# A helical minibinder against a cupin

Target cupin: MLYKRDENAGGYFEPAAGVGIKSMVYGEKTHMCEFKLRKGSRLPDHSHPHEQTGLVVSGRIIINIDGKDFDAGPGDAWCIAGGVTHRAEVIDDSIVVEVFSPRREDYISRMGPGPDIPERKATPQP

Starting binder, 64 residues: GMSPQMQQYMRLARKHVRNNDEEALRFLMFMFRMLYRDDRDGDDYKYAYQFMEEQLEKIRRRNQ

The two are predicted to dock like this:
Amino acid sequence: MLYKRDENAGGYFEPAAGVGIKSMVYGEKTHMCEFKLRKGSRLPDHSHPHEQTGLVVSGRIIINIDGKDFDAGPGDAWCIAGGVTHRAEVIDDSIVVEVFSPRREDYISRMGPGPDIPERKATPQP
Amino acid sequence: GMSPQMQQYMRLARKHVRNNDEEALRFLMFMFRMLYRDDRDGDDYKYAYQFMEEQLEKIRRRNQ
Repeated sequence: MLYKRDENAGGYFEPAAGVGIKSMVYGEKTHMCEFKLRKGSRLPDHSHPHEQTGLVVSGRIIINIDGKDFDAGPGDAWCIAGGVTHRAEVIDDSIVVEVFSPRREDYISRMGPGPDIPERKATPQP
Repeated sequence: GMSPQMQQYMRLARKHVRNNDEEALRFLMFMFRMLYRDDRDGDDYKYAYQFMEEQLEKIRRRNQ
């Protein structure tokens, strides 16, 4: 799967005001997403079973991981283990890339596939 | 009963309710719907989501 940003405008969903998320690429085990973050926005405390690593491409955020603040600018990175509570404050308009493992199936089913994203069959039954 | 991960979500929901934080509760409810489903998680999902909806409405009325 190949992703060219200038050929893939749009496609963000907005789980919070000023927080846009879209799938870039994913494979069997990892899922790379872009977070487009507007100054003054926040991602409140939450958790999920997926481990994630993140990188600030541009801008500035303060990310809190398990109660500890980290002021992050371009080139700064983090790892958040699955189940760990985290939040973020957006200090400047930012582009952040986050990689999840396993795939965020919840993101894929909500946003539809990007270019050449492998389709995964839904598990039936409640 | 409710999974450890869903229990953690309920603890976070209660925290956001205590803090009267509408934006945080809305975000958590959005994430909850993405992670859990009525057709897989049954009564636990319904209970948790109804609780959060009721609390969100109370917070919204207080903040008006």

The site consists mostly of target loops: Phe13 to Ala17, Pro44 to His50, Thr85 and Arg104. Strands supply Arg42, Leu43 and Arg87, and a helical stretch supplies Glu105 to Arg110. The binder meets this surface with its first two helices and the loop between them. All structures and binding changes described here are computed, and none has been measured. Each variant is built on, and compared with, the best design so far, called the working design.

1. L12K replaces a leucine of binder helix 1 that rests against target His46. The predicted effect on binding is unfavorable. The variant finds no reliable placement on the target, plausibly because a charge is poorly accommodated at a nonpolar contact.

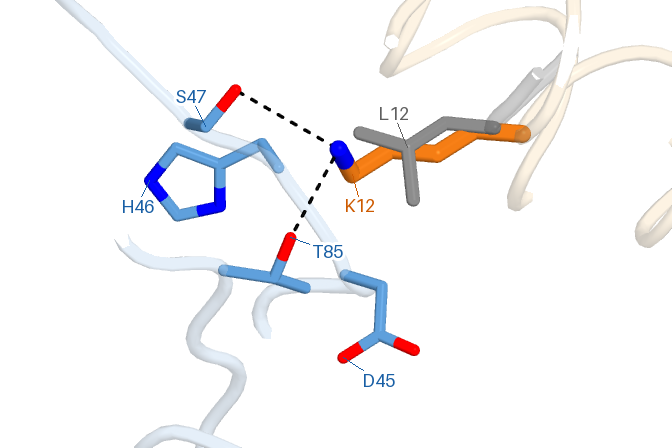
L12K near target Asp45, His46, Ser47 and Thr85, with the old side chain gray, the new one orange and target residues blue, as in all close-ups. Here and below, any dashes link polar atoms that lie close in one sampled model; the text follows the consensus of the predictions, so the two can differ.

2. K15D reverses the charge of a helix 1 lysine that pairs with target Asp45 but also lies near target Arg87. The modelled interface becomes neither stronger nor weaker. The aspartate makes no lasting contact, so losing an attraction may be offset by losing a repulsion.

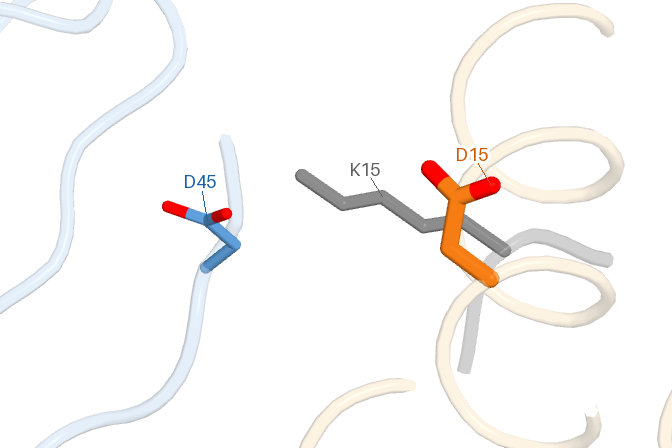
K15D beside target Asp45.

3. L12M/L35F changes the leucines that touch target His46 and, from helix 2, target His48. Against the working design, predicted binding is judged worse. No dependable binding mode emerges. Both replacements are hydrophobic, which suggests that shape matters at one or both positions.

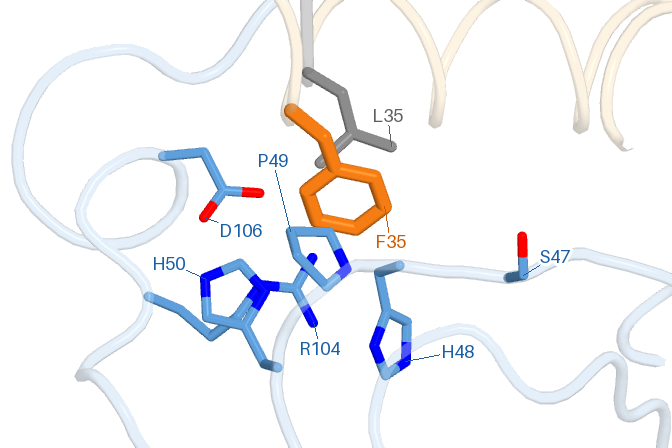
L35F with target Ser47 to His50, Arg104 and Asp106.

4. M31Q replaces a helix 2 methionine that grazes target His46, His48, Arg104 and Tyr107. The computed verdict is improved binding. Gln31 only brushes target Pro15 and Arg104, while binder Arg37 gains packing and a backbone hydrogen bond with target Glu105. A neutral amide may suit this rather polar pocket better than a loosely fitting methionine. M31Q enters the working design.

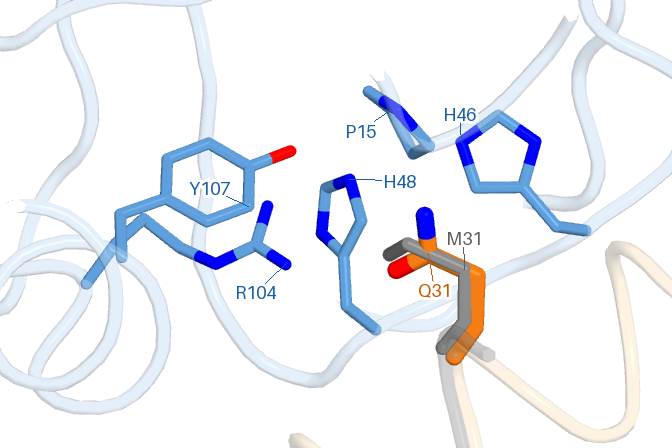
M31Q among target Pro15, His46, His48, Arg104 and Tyr107.

5. Q8T shortens a helix 1 glutamine that hydrogen-bonds to target Ser47, Thr85 and the Gly83 backbone. The result is a predicted decline in binding. Threonine, short and branched, appears unable to make these bonds. Binder Leu12 gains contact with target Asp45 and Thr85, but binder Gln5 and Leu35 lose their packing against target Pro49 and His48, respectively.

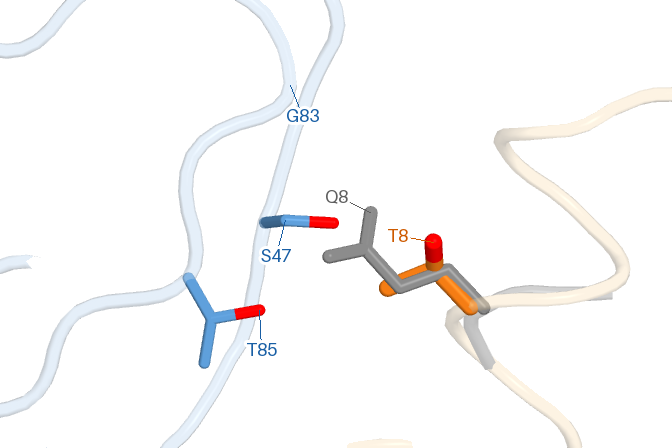
Q8T with target Ser47, Gly83 and Thr85.

6. D38A removes a helix 2 carboxylate that has no persistent target partner. Its computed effect on binding is unfavorable. Alanine has no partner either, and neighboring Arg37 lets go of target Glu105. Any influence is probably indirect, and the contacts do not establish the cause.

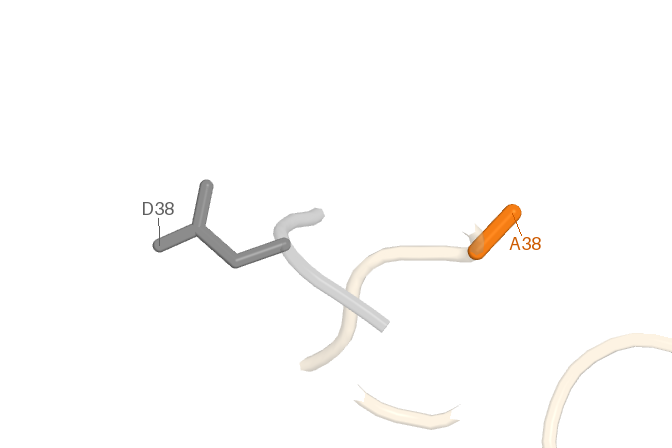
D38A, with the earlier binder superimposed on the new pose and no target residue close enough to show.

7. K15E puts glutamate in place of the lysine that bridges to target Asp45. The interface is predicted to weaken. Glu15 sits near the like charge of Asp45, and binder Met34 loses its packing against target Phe13 and Tyr107. The longer acid probably reaches a repulsion that aspartate avoided.

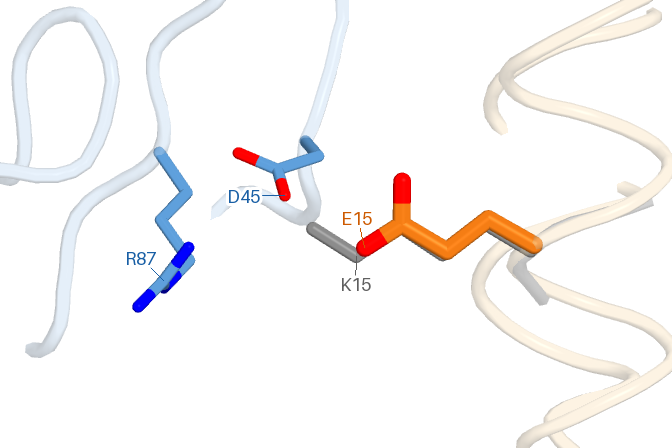
K15E with target Asp45 and Arg87.

8. R37I replaces the helix 2 arginine that bonds to the backbone of target Glu105 and lies against Glu105 and Asp106. Modelled binding is about equivalent to that of the working design, which is kept. Isoleucine makes no stable contact. The arginine's interactions thus seem dispensable, and their loss is a doubtful explanation for variants that bind less well in the models, such as D38A.

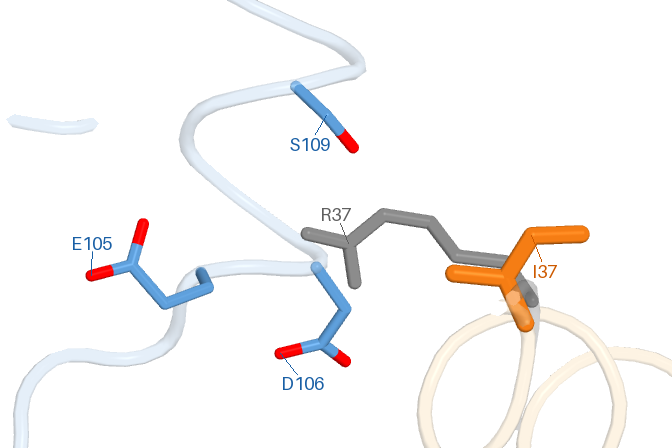
R37I beside target Glu105, Asp106 and Ser109.

9. L28A/Q31E trims the helix 2 leucine that contacts target His46 and charges the glutamine near target Pro15 and Arg104. The predicted verdict is worsened binding. Glu31 forms a salt bridge with Arg104, but Ala28 no longer reaches the target. Binder Gln5 also loses target Ser47 and Pro49, and binder His16 loses its bond to the target Asp45 backbone. The new ion pair may not repay these losses, though neither replacement is tested alone.

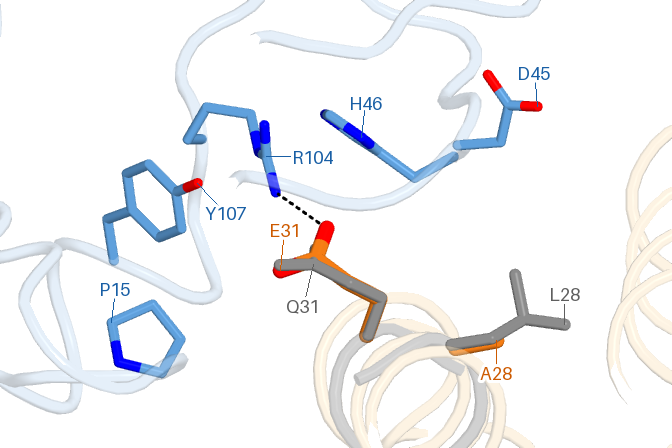
L28A/Q31E with target Pro15, Asp45, His46, Arg104 and Tyr107.

10. Q8L/L28E alters the glutamine bonded to target Ser47, Gly83 and Thr85, and the leucine against target His46. Binding is expected to decline. Leu8 merely grazes the former partners, Glu28 makes no lasting contact, and the binder shifts, parting its Leu35 from target His48. A polar contact and a nonpolar one each receive the opposite chemistry, and either could be responsible.

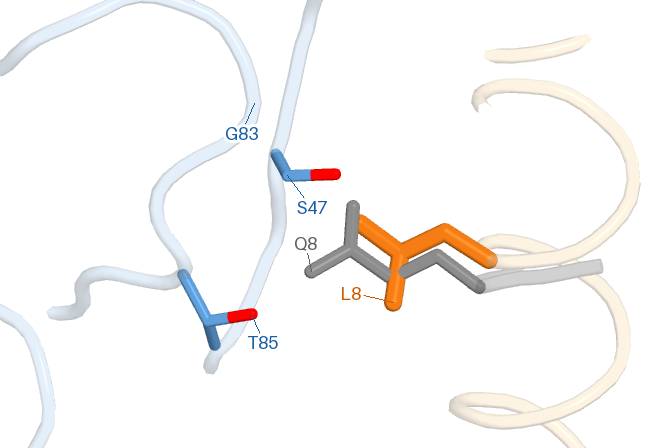
Q8L with target Ser47, Gly83 and Thr85.

11. Q5A/H16F changes two helix 1 residues. Gln5 hydrogen-bonds to target Ser47 and touches His48 and Pro49, while His16 lies against target Asp45 and bonds to its backbone. The predicted effect is favorable. Ala5 makes no steady contact, and Phe16 keeps the packing without the bond. The binder settles differently: its Leu12 moves from target His46 to Asp45, and its Arg37 leaves target Glu105. The new seating may explain the gain, which cannot be assigned to either replacement. Both are carried forward.

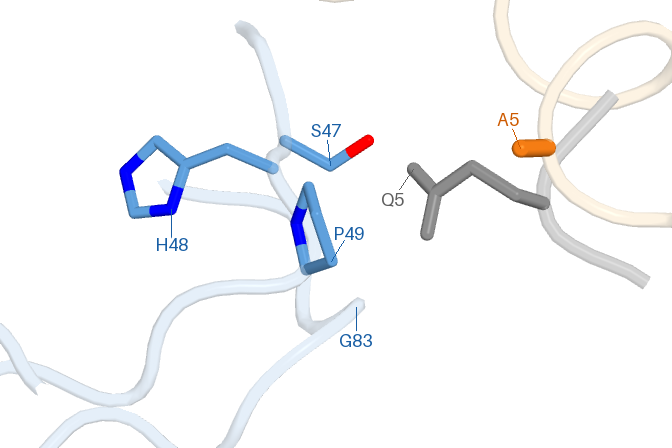
Q5A with target Ser47, His48, Pro49 and Gly83.

12. F27Y/R33E, in helix 2, adds a hydroxyl to the ring lying among target Pro15, Ala16, Leu43, Pro44 and His46, and reverses the charge of an arginine with no stable target contact. The computed interface becomes weaker. Tyr27 keeps the same neighbors and Glu33 gains none, so the contacts offer no explanation. Burying the hydroxyl or changing the binder's charge could be costly.

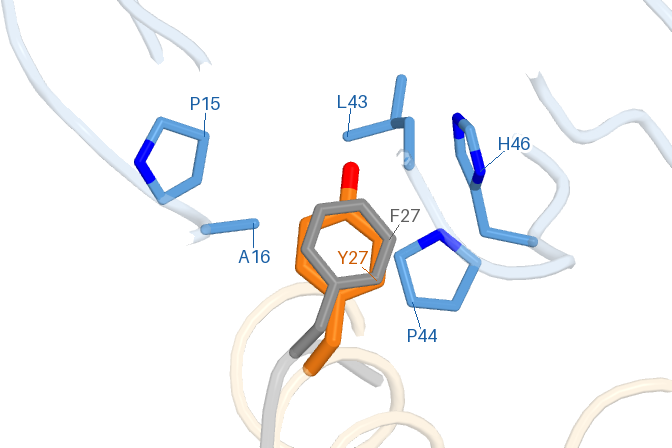
F27Y among target Pro15, Ala16, Leu43, Pro44 and His46.

13. N20G replaces an asparagine in the binder's first loop that has no regular contact with the target. Predicted binding is judged worse than the working design's. Glycine makes no contact either, yet binder Gln8 loses its bonds to target Ser47 and the Gly83 backbone. A more flexible loop may position helix 1 less precisely.

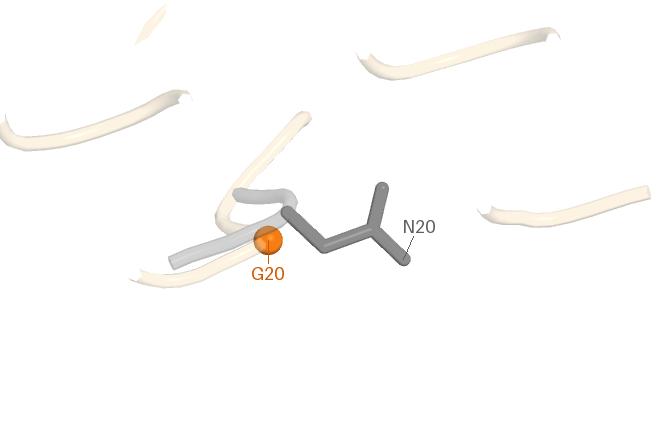
N20G, with no target residue close enough to show.

14. D38A/K58I removes charges from helices 2 and 3, neither in steady contact with the target. The modelled verdict is essentially unchanged binding, and the pair is not adopted. Neither new side chain engages the target. The earlier cost of D38A may depend on the surrounding design, or K58I may offset it.

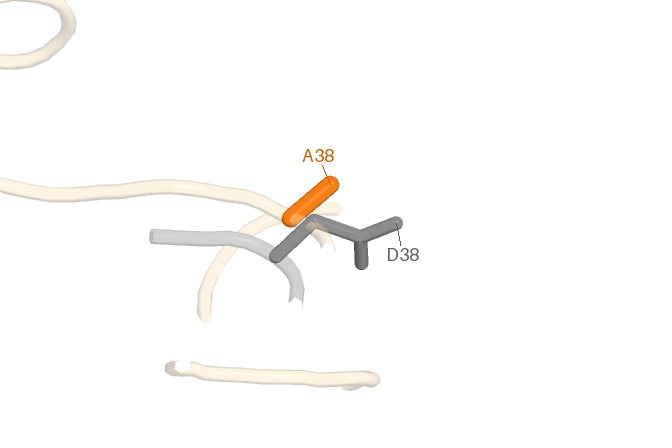
D38A, with no target residue near enough to draw.

15. Q31K/M34Q changes the glutamine that now brushes target His46 and Arg104, and the helix 2 methionine resting on target Asp106 and Arg110. A large decline in binding is predicted, and the binder has no trustworthy pose. Lysine may be repelled by Arg104, while glutamine gives up hydrophobic surface. Their contributions cannot be separated.

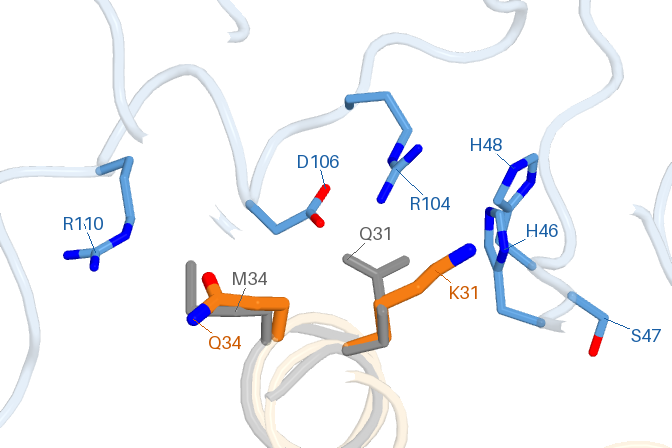
Q31K/M34Q superimposed on the earlier design's pose, with target His46, Ser47, His48, Arg104, Asp106 and Arg110.

16. F27N/F30L removes two aromatic rings from helix 2. Phe27 lies between the target's Pro15 and Pro44 loops, and Phe30 touches target Phe13 and Pro15. The computed effect is strongly unfavorable, with no convincing arrangement of the complex. Flat rings stack well against proline and other aromatics, and the smaller pair probably leaves this patch poorly covered.

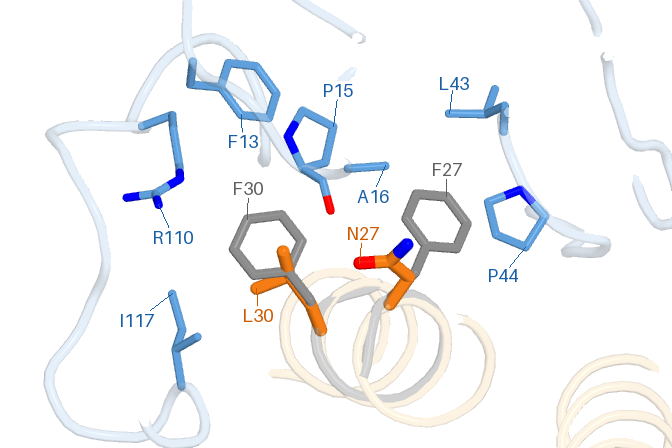
F27N/F30L superimposed on the earlier design's pose, with target Phe13, Pro15, Ala16, Leu43, Pro44, Arg110 and Ile117.

17. Q8N/V17A shortens the amide bonded to target Ser47, Thr85 and the Gly83 backbone, and trims a helix 1 valine with no lasting target contact. The interface is predicted to strengthen. Asn8 retains the Ser47 and Thr85 bonds, which threonine and leucine did not, but drops the one to Gly83. Ala17 stays out of contact, and binder Phe30 loses target Phe13. The shorter amide may fit more neatly, or alanine may favor the helix. Both replacements are kept.

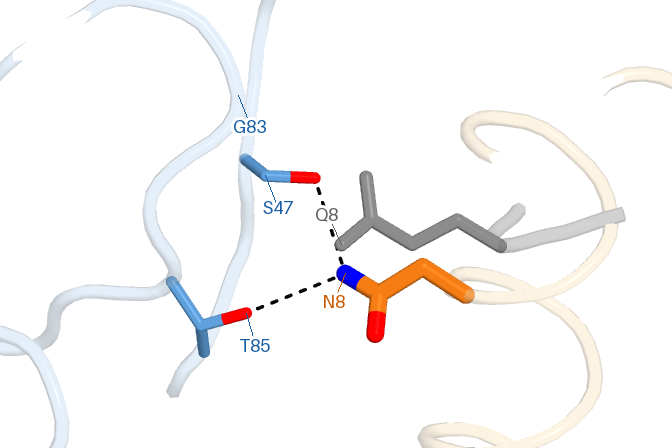
Q8N with target Ser47, Gly83 and Thr85.

This last variant is the best overall. It carries Q5A/Q8N/H16F/V17A/M31Q, has a confidently modelled interface, and is predicted to bind far better than the starting design.

Final binder: GMSPAMQNYMRLARKFARNNDEEALRFLMFQFRMLYRDDRDGDDYKYAYQFMEEQLEKIRRRNQ

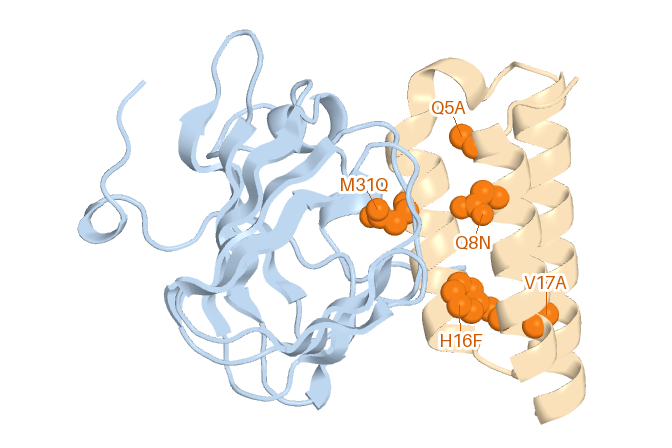
The final complex, with the target pale blue, the binder pale orange and the side chains that differ from the start as orange spheres.

For this target, the predictions favor a hydrophobic face on binder helix 2. Phe27 and Phe30 cover the target patch around Pro15, Leu28 and Leu35 meet target His46 and His48, and Met34 lies among target Phe13, Asp106, Tyr107 and Arg110. Variants that shrink these residues, add polarity or put a ring at position 35 fare worse, although each combines replacements. Position 31 does best with neutral glutamine, even though an acid there can pair with target Arg104.

On helix 1, the models favor an amide at position 8 for target Ser47 and Thr85, leucine at 12, and phenylalanine at 16 in company with alanine at 5. Lysine at 12, threonine at 8 and glutamate at 15 are best avoided, as is glycine at loop position 20. Binder Asp21 and Glu23 pair with target Arg42, and binder Tyr9 bonds to the target Ser47 backbone, but their importance is untested. The side-chain contacts of binder Lys15 and Arg37 appear optional, provided that no repulsion takes their place.